# Fitting an antibody to ThiS

An arginine flanked by valines stands near the end of ThiS, a thiamine biosynthesis protein, here from an unclassified Candidatus Omnitrophota organism. Its strand adjoins a valine-rich surface and leads into a glycine tail. The binder facing this site is an antibody Fv.

Target sequence: MTVSINGSHRELPDGLTVEGLIQEFHLKPNSVVVEHNHQVVHRNAYPSTPVSDRDTIEIVRVVGGG

Starting design: VH: QVQLVQSGAEVKKPGSSVKVSCKASGGRIAVERISWVRQAPGQGLEWMGWILPILDQINYAQKFQGRVIITADESSNTAYMELNSLKSEDTAVYYCAKAFRVKISDIIKAFLYAFDIWGQGTMVTVSS VL: DIVLTQTPLSLPVSLGDQASISCRSSQSLLDSDGDDKLHWYLQKPGQSPKLLIYKASNRFSGVPDRFSGSGSGTDFTLKISRVEAEDLGVYFCSQGLNPSSLTFGAGTKLELK

The predicted pose of the binder on its target:
């Protein structure tokens, strides 16, 4: 599937959730904020929020842990 | 684009408190890092603290620790700054501002500790 | 806290002049990611500050190319190649290296002679 992530298009495996997407990019769930199709995704919804073809995702890492 | 609109000017007596609101539009406050910055008349800028509501992260400048409370209400899309035990030297314009989200790769942004969108400012005057 | 010292504090110019503003930091602002966490703002009279330059040398969206930032570590410079009337106001440098301690320079007032 083709997904827009932070304005860049990516080819990703079908059937990912937001949690799966975060794992794909080796990110920690408690260190990012996520918007899915202009909607806030709270962390408890990561495993149950599917990512579909042509979805728009914003992922912002909170730079923590100096 | 996110816009920030602040509550109106206030006149306060020493020893009282003030609570300034900062309402966001064109985006969700819950996923923004919102700072509060003040400017006394004819003076420079002074950072007070920030909140990132969705992660329950709050940081206060040491100077204001114990006097400032920064909160956000996701349902009203509004951040707040409350400053307690007001003194005449707290007379200033108070700004809210959001962190700039900078690309660090093709797929990841990060919050920069710089502010791309500012509220219009709220004058708080503390006088007897 | 990291202290930012701006020089000069007042910079009288004629329109069309080149202007140069210095910001010196009490500690290196070069972060472990290779970026200098030094930013520049312009505040026009009666307005909120506006971001001009982020990470020492990157122009913010919509900022004219007559503005340029340079420097690394502790010494930073903002240059305006040809001052226009809309450039008048107070310029602040700021640092955001530490998330719990953000600081600003005292400002440089760019004003007509």
């Amino acid at each position: 599937m083709t997904v827009s992530i932070n304005g860049s298009h990516r080819e990703l495996p079908d059937g990912l959730t937001v949690e799966g997407l975060i794992q794909e990019f080796h990110l920690k769930p408690n260190s990012v904020v996520v918007e899915h199709n202009h909607q806030v995704v709270h962390r408890n919804a990561y495993p149950s929020t599917p990512v579909s073809d042509r979805d728009t995702i914003e992922i912002v890492r909170v730079v923590g842990g100096g | 684009q996110v816009q920030l609109v602040q509550s109106g000017a206030e006149v306060k007596k020493p020893g009282s408190s003030v609570k300034v609101s900062c309402k966001a539009s064109g985006g969700r406050i819950a996923v923004e890092r919102i700072s509060w910055v003040r400017q006394a008349p004819g003076q420079g800028l002074e950072w007070m603290g920030w909140i990132l509501p969705i992660l329950d992260q709050i940081n206060y400048a040491q100077k204001f620790q114990g006097r400032v409370i920064i909160t956000a209400d996701e349902s009203s899309n509004t951040a707040y700054m409350e400053l307690n035990s007001l003194k005449s030297e707290d007379t200033a314009v108070y700004y809210c501002a959001k962190a700039f989200r900078v690309k660090i790769s093709d797929i990841i942004k990060a919050f920069l500790y710089a502010f791309d969108i500012w509220g219009q400012g709220t004058m708080v005057t503390v006088s007897s | 806290d990291i202290v930012l010292t701006q020089t000069p504090l007042s910079l009288p110019v004629s329109l069309g002049d080149q202007a140069s503003i210095s910001c010196r930091s009490s500690q290196s602002l070069l972060d472990s990611d290779g970026d200098d966490k030094l930013h520049w703002y312009l505040q026009k009279p009666g307005q909120s500050p506006k971001l001009l330059i982020y990470k020492a040398s990157n122009r913010f969206s919509g900022v004219p190319d007559r503005f340029s930032g340079s420097g690394s570590g502790t010494d930073f410079t903002l240059k305006i190649s040809r001052v226009e009337a809309e450039d008048l106001g107070v310029y602040f440098c700021s640092q955001g290296l530490n998330p719990s301690s953000l600081t600003f320079g005292a400002g440089t007032k760019l004003e007509l002679k």

All structures and outcomes here are predictions, and none comes from a measurement. Numbering is sequential along each chain. Binder residues are marked heavy or light, and all others belong to ThiS. Each variant is built from and compared with the reference, the best design so far.

## The valine surface and the strands beside CDR-H3

What does heavy p.Val31Ile + p.Ala110Glu do to the starting design? The variant is predicted to bind more tightly and becomes the reference. Heavy Ile31 keeps valine's contacts with Val33, Glu35 and Val40 and adds Val34. Heavy Glu110 forms a salt bridge with Arg61, which alanine only grazed. Either fuller packing or charge pairing could explain the gain.

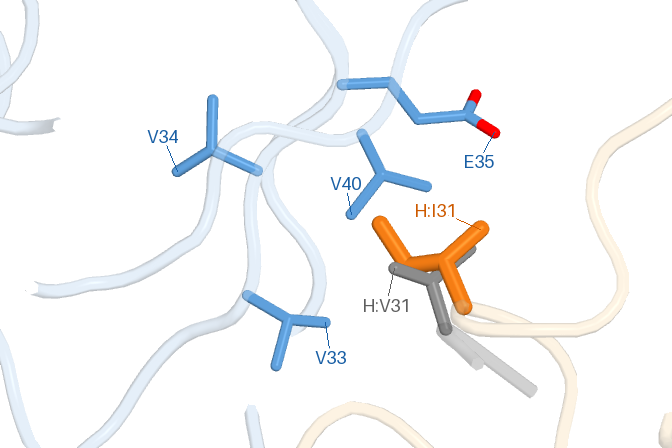
Heavy p.Val31Ile beside target Val33, Val34, Glu35 and Val40, with the old side chain gray, the new one orange and target residues blue. In every panel, a dashed line is a polar contact in that particular model; the text goes by what most predictions agree on, which may be fewer bonds.

How does heavy p.Leu52Trp + p.Ile107Asp fare? It is expected to be a weaker binder and is dropped. Heavy Trp52 adds Val33 to leucine's Val62 contact, while heavy Asp107 trades packing against Arg10 for a salt bridge. A charge beside nonpolar Phe25, or the bulk of tryptophan, may outweigh these gains.

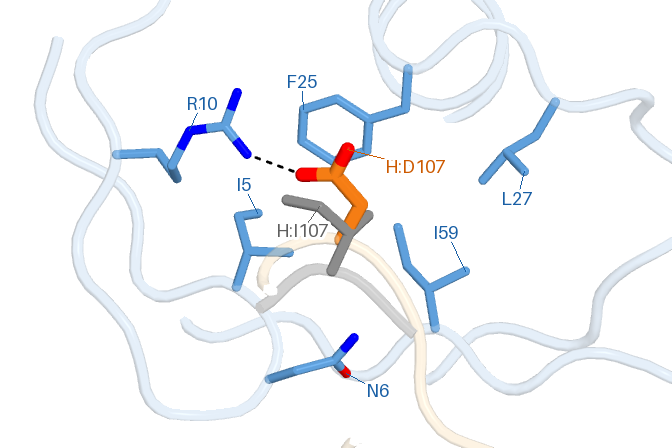
Heavy p.Ile107Asp with target Asn6, Arg10 and Phe25.

What about heavy p.Leu52Phe + p.Leu55Val? Predicted binding is about the same, so the reference stays. Heavy Phe52 gains Val33, but the shorter heavy Val55 loses Arg43 and scarcely reaches Val33 and Val62. The two changes may cancel.

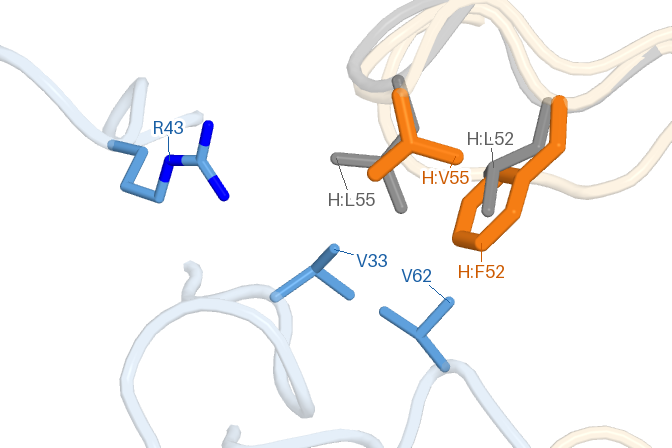
Heavy p.Leu52Phe + p.Leu55Val with target Val33, Arg43 and Val62.

Where does heavy p.Glu110Ile + heavy p.Phe111His + light p.Leu97Tyr lead? This variant is predicted to bind more weakly and is set aside. Heavy Ile110 touches Arg61 and Val63 but cannot form the salt bridge, and the more polar heavy His111 keeps Val60 while losing Val33. Both losses plausibly matter. Light position 97 has no stable contact before or after.

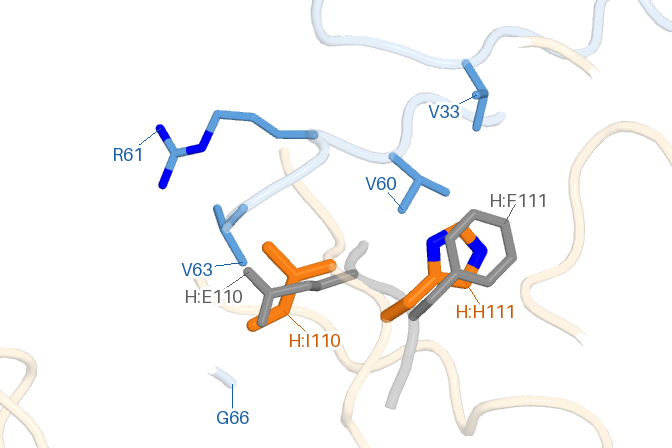
Heavy p.Glu110Ile + p.Phe111His with target Val33, Val60, Arg61 and Val63.

What follows from heavy p.Lys103Leu + heavy p.Ile107Gly + light p.Asn98Asp? A stronger binder is expected, and all three mutations carry forward. Heavy Leu103 gives up hydrogen bonds to Asn6 and Ser8. Heavy Gly107 loses packing against Arg10 and Phe25 but keeps its backbone bond to Asn6, and light position 98 stays off the interface.

These changes do not explain the gain directly. Glycine may let the loop settle differently, since heavy Ile108 now meets Phe25 and the backbone of heavy Asp106 bonds to Arg10.

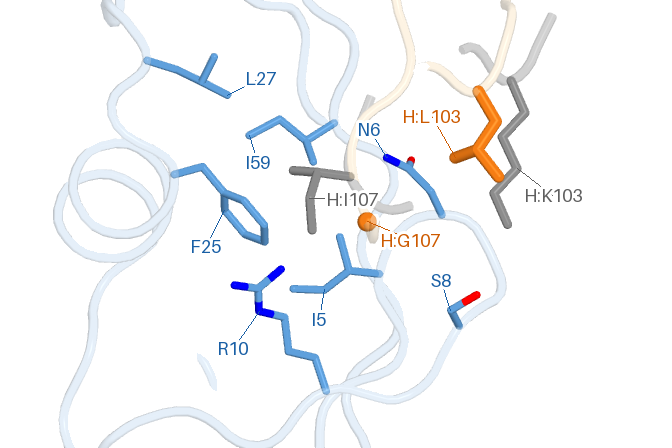
Heavy p.Lys103Leu + p.Ile107Gly with target Asn6, Ser8, Arg10 and Phe25.

How does heavy p.Ile31Trp + p.Ile108Asn + p.Lys109Val compare? It is predicted to bind far more weakly and is discarded. No reliable pose emerges, so only the old contacts offer clues. Heavy Lys109 paired with Glu58, which valine cannot do, and heavy Ile108 gave Phe25 a nonpolar partner. Tryptophan may also crowd the space where heavy Ile31 fitted.

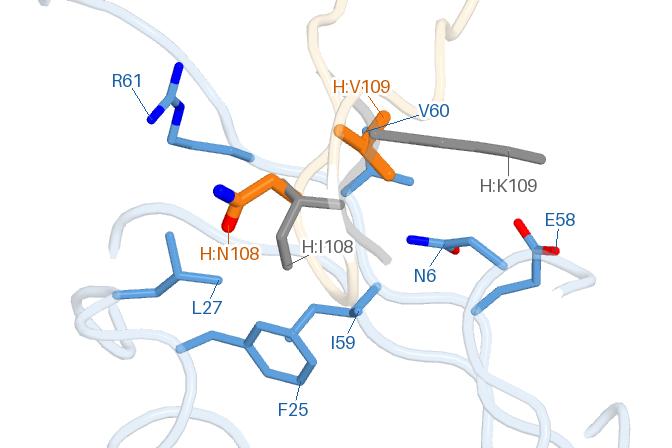
Heavy p.Ile108Asn + p.Lys109Val laid onto the reference pose, with target Phe25, Glu58 and Arg61.

## The glycine tail and the neighboring strands

What happens with heavy p.Arg28Leu + p.Gln57Met? Binding is expected to stay much the same, and neither is kept. Heavy Leu28 retains Val40 and adds Gln39. Heavy Met57 exchanges a hydrogen bond to the Gly66 backbone for packing against Val62 and Gly65, perhaps an even trade.

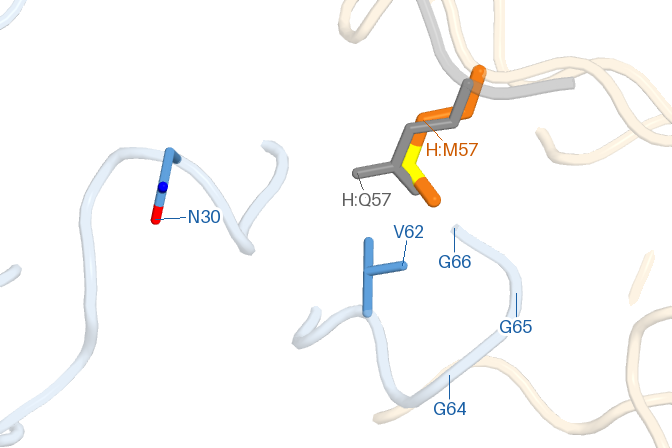
Heavy p.Gln57Met with target Val62, Gly65 and Gly66.

And heavy p.Ile54Met + p.Glu110Lys + p.Phe111Trp? A much weaker binder is expected, leaving the reference in place. Heavy Lys110 loses the salt bridge and brings a like charge near Arg61. Heavy Trp111 still covers Val33, Val60 and Val62 but loses the backbone bond to Arg61, while heavy Met54 swaps His42 for Val40. Disruption around Arg61 is a likely cause.

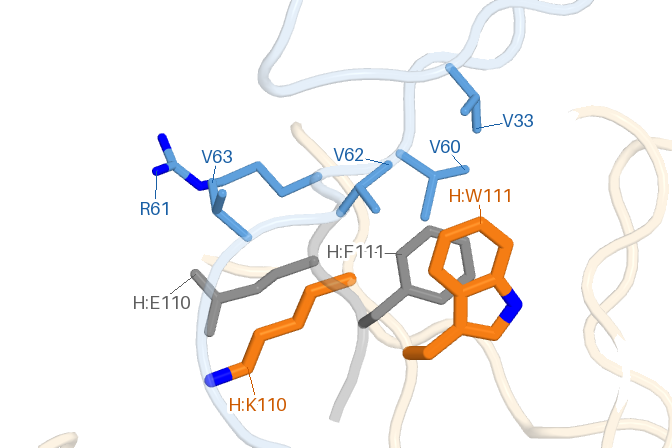
Heavy p.Glu110Lys + p.Phe111Trp with target Val33, Val60, Arg61 and Val62.

What comes of heavy p.Arg101Tyr + p.Ile108Val? The variant is predicted to bind far more weakly and goes no further. Heavy Tyr101 loses arginine's contact with Val60, and heavy Val108 leaves Phe25 for Leu27, Ile59 and Arg61. The pose shifts, suggesting that one or both original residues help position the antibody.

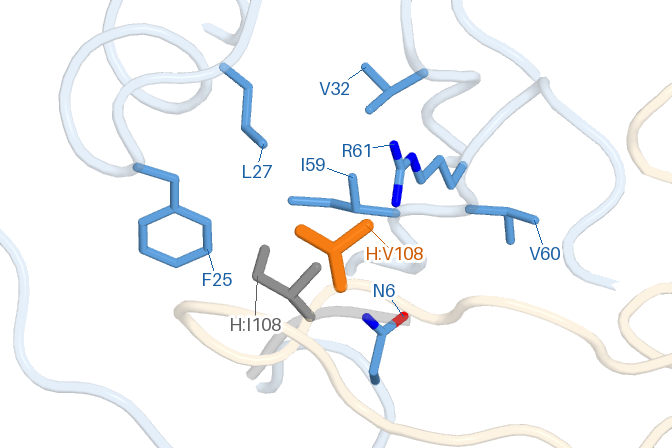
Heavy p.Ile108Val with target Phe25, Leu27, Ile59 and Arg61.

How does heavy p.Leu52Ile + p.Gly107Tyr turn out? It is predicted to bind about as tightly, so the reference holds. Heavy Ile52 loses Val33. Heavy Tyr107 keeps the Asn6 bond, lies against Ile5, Ser8, Arg10 and Phe25, and hydrogen-bonds to the His9 backbone. Added contacts evidently need not improve a design.

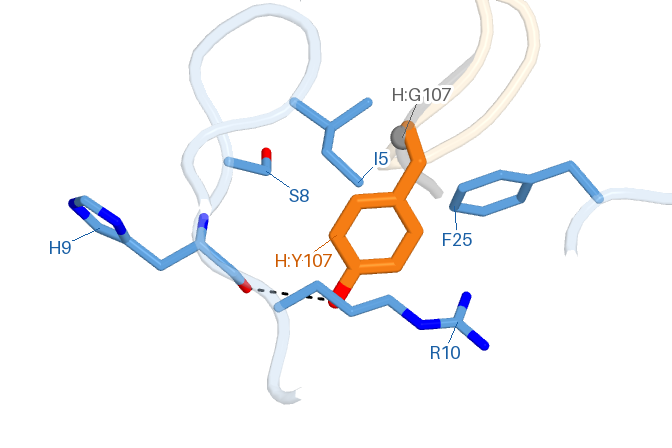
Heavy p.Gly107Tyr with target Ile5, Ser8, His9, Arg10 and Phe25.

What is the effect of heavy p.Gly107Ser + p.Phe111Val? This is expected to be a far weaker binder and is dropped. Heavy Ser107 keeps the Asn6 bond and adds Phe25. Heavy Val111 retains its backbone bond to Arg61 but no longer reaches Val33, Val60 or Val62. Heavy Leu52, heavy Ile54 and heavy Leu55 also lose Val33, so uncovering the valines is the probable cost.

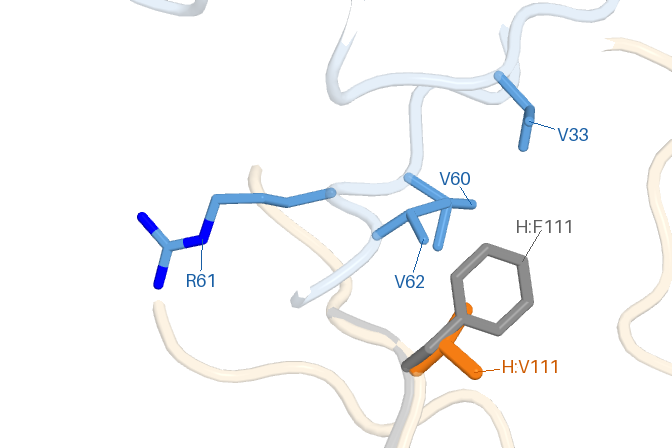
Heavy p.Phe111Val with target Val33, Val60, Arg61 and Val62.

Where does heavy p.Leu55Val + p.Gln57Ile + p.Gly107Tyr land? It is predicted to bind more weakly and is not retained. Heavy Tyr107 packs much as it did earlier, but heavy Val55 leaves Val33 for Arg43, and heavy Ile57 loses Gly66 without finding a new partner. The other two mutations each appeared in neutral variants, which casts suspicion on the lost tail contact.

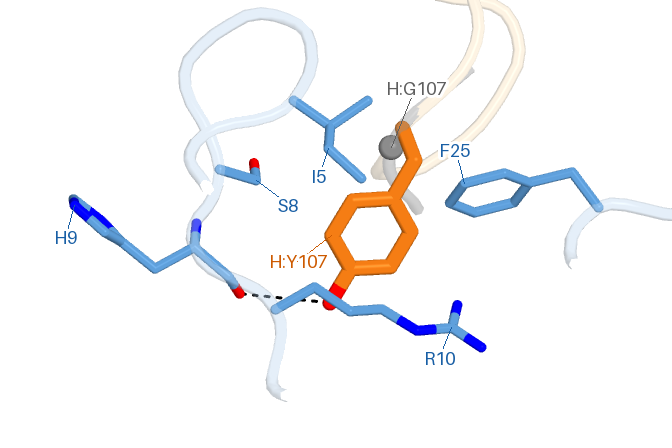
Heavy p.Gly107Tyr beside target Ile5, Arg10 and Phe25.

What does heavy p.Ala30Glu + heavy p.Gln57Met + light p.Ser100Lys bring? Predicted to bind more tightly, it becomes the reference. Heavy Glu30 reaches Val40, where alanine had no stable contact, and heavy Met57 again moves from Gly66 to Val62 and Gly65. Heavy Asn59 gains a bond to the Gly65 backbone, while light position 100 remains without a steady partner. Methionine was earlier part of a neutral variant, so the gain may depend on its companions.

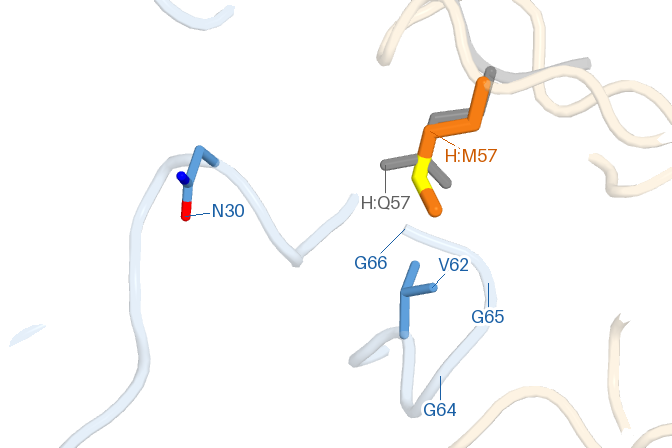
Heavy p.Gln57Met beside target Val62, Gly64, Gly65 and Gly66.

## Around target Arg43 and Arg61

How does heavy p.Ile54Gln + p.Ile104Gln perform? It is expected to be a stronger binder, and both mutations are kept. Heavy Gln54 replaces packing against Val33 and His42 with hydrogen bonds to the Val41 backbone and, through its own backbone, to Arg43. Heavy Asp56 gains a salt bridge with Arg43, and heavy Leu55 adds Val32 and Arg43. Heavy position 104 only brushes Arg61 either way, so the polar network in CDR-H2 is the likelier explanation.

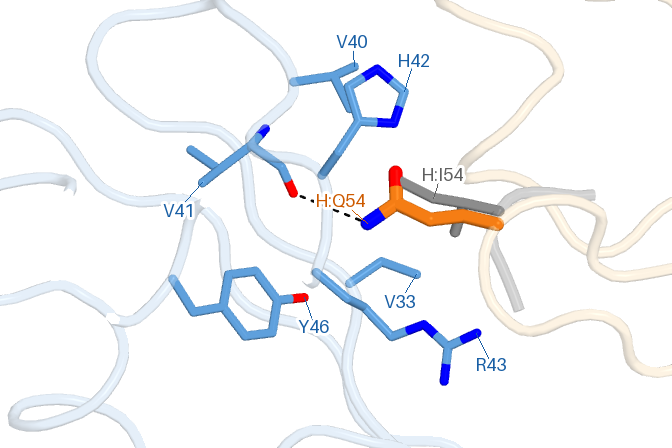
Heavy p.Ile54Gln with target Val33, Val41, His42 and Arg43.

What results from heavy p.Asp106Tyr + p.Glu110Gln + p.Phe111Tyr? The variant is predicted to bind more weakly, and the reference stands. Heavy Asp106 and heavy Glu110 both formed salt bridges with Arg61, which their neutral replacements lose. Heavy Tyr111 preserves phenylalanine's contacts, pointing to the missing charges as the probable cause.

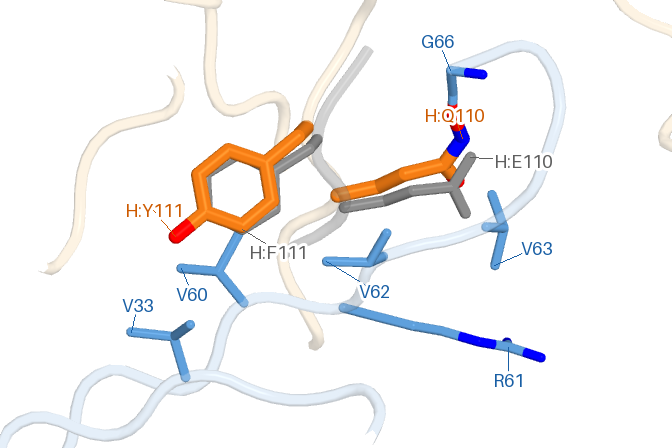
Heavy p.Glu110Gln + p.Phe111Tyr with target Val33, Val60, Arg61 and Val63.

## The whole interface

The best design is the reference established by heavy p.Ile54Gln + p.Ile104Gln, including all mutations kept earlier. It has a confidently modelled interface and is predicted to bind far more tightly than the start.

Final design: VH: QVQLVQSGAEVKKPGSSVKVSCKASGGRIEIERISWVRQAPGQGLEWMGWILPQLDMINYAQKFQGRVIITADESSNTAYMELNSLKSEDTAVYYCAKAFRVLQSDGIKEFLYAFDIWGQGTMVTVSS VL: DIVLTQTPLSLPVSLGDQASISCRSSQSLLDSDGDDKLHWYLQKPGQSPKLLIYKASNRFSGVPDRFSGSGSGTDFTLKISRVEAEDLGVYFCSQGLDPKSLTFGAGTKLELK

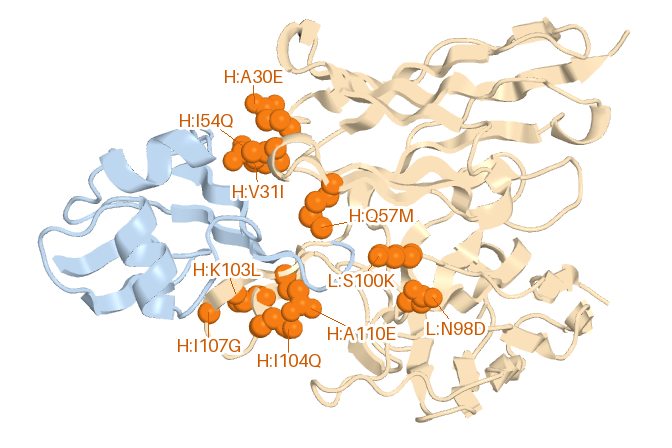
The final complex, with the target pale blue, the binder pale orange and side chains that differ from the start as orange spheres.

The predictions favor a CDR-H3 whose backbone pairs with the Ile59 to Arg61 strand. Its charges complement the target, with heavy Lys109 facing Glu58 and acids at heavy positions 106 and 110 facing Arg61. Aromatic heavy Phe111 covers the valines, supported by heavy Ile31 and heavy Arg101, while nonpolar heavy Ile108 meets Phe25 and Leu27. Heavy position 107 can do without a side chain.

In CDR-H2, they favor polar partners for the Val41 backbone and Arg43 at heavy positions 54 and 56, and a residue at heavy position 57 that reaches the tail. They disfavor neutral or positive replacements for the acids near Arg61, a small residue at heavy position 111, and disturbing heavy positions 101, 108 and 109. Because every variant combines mutations, each of these preferences remains an inference.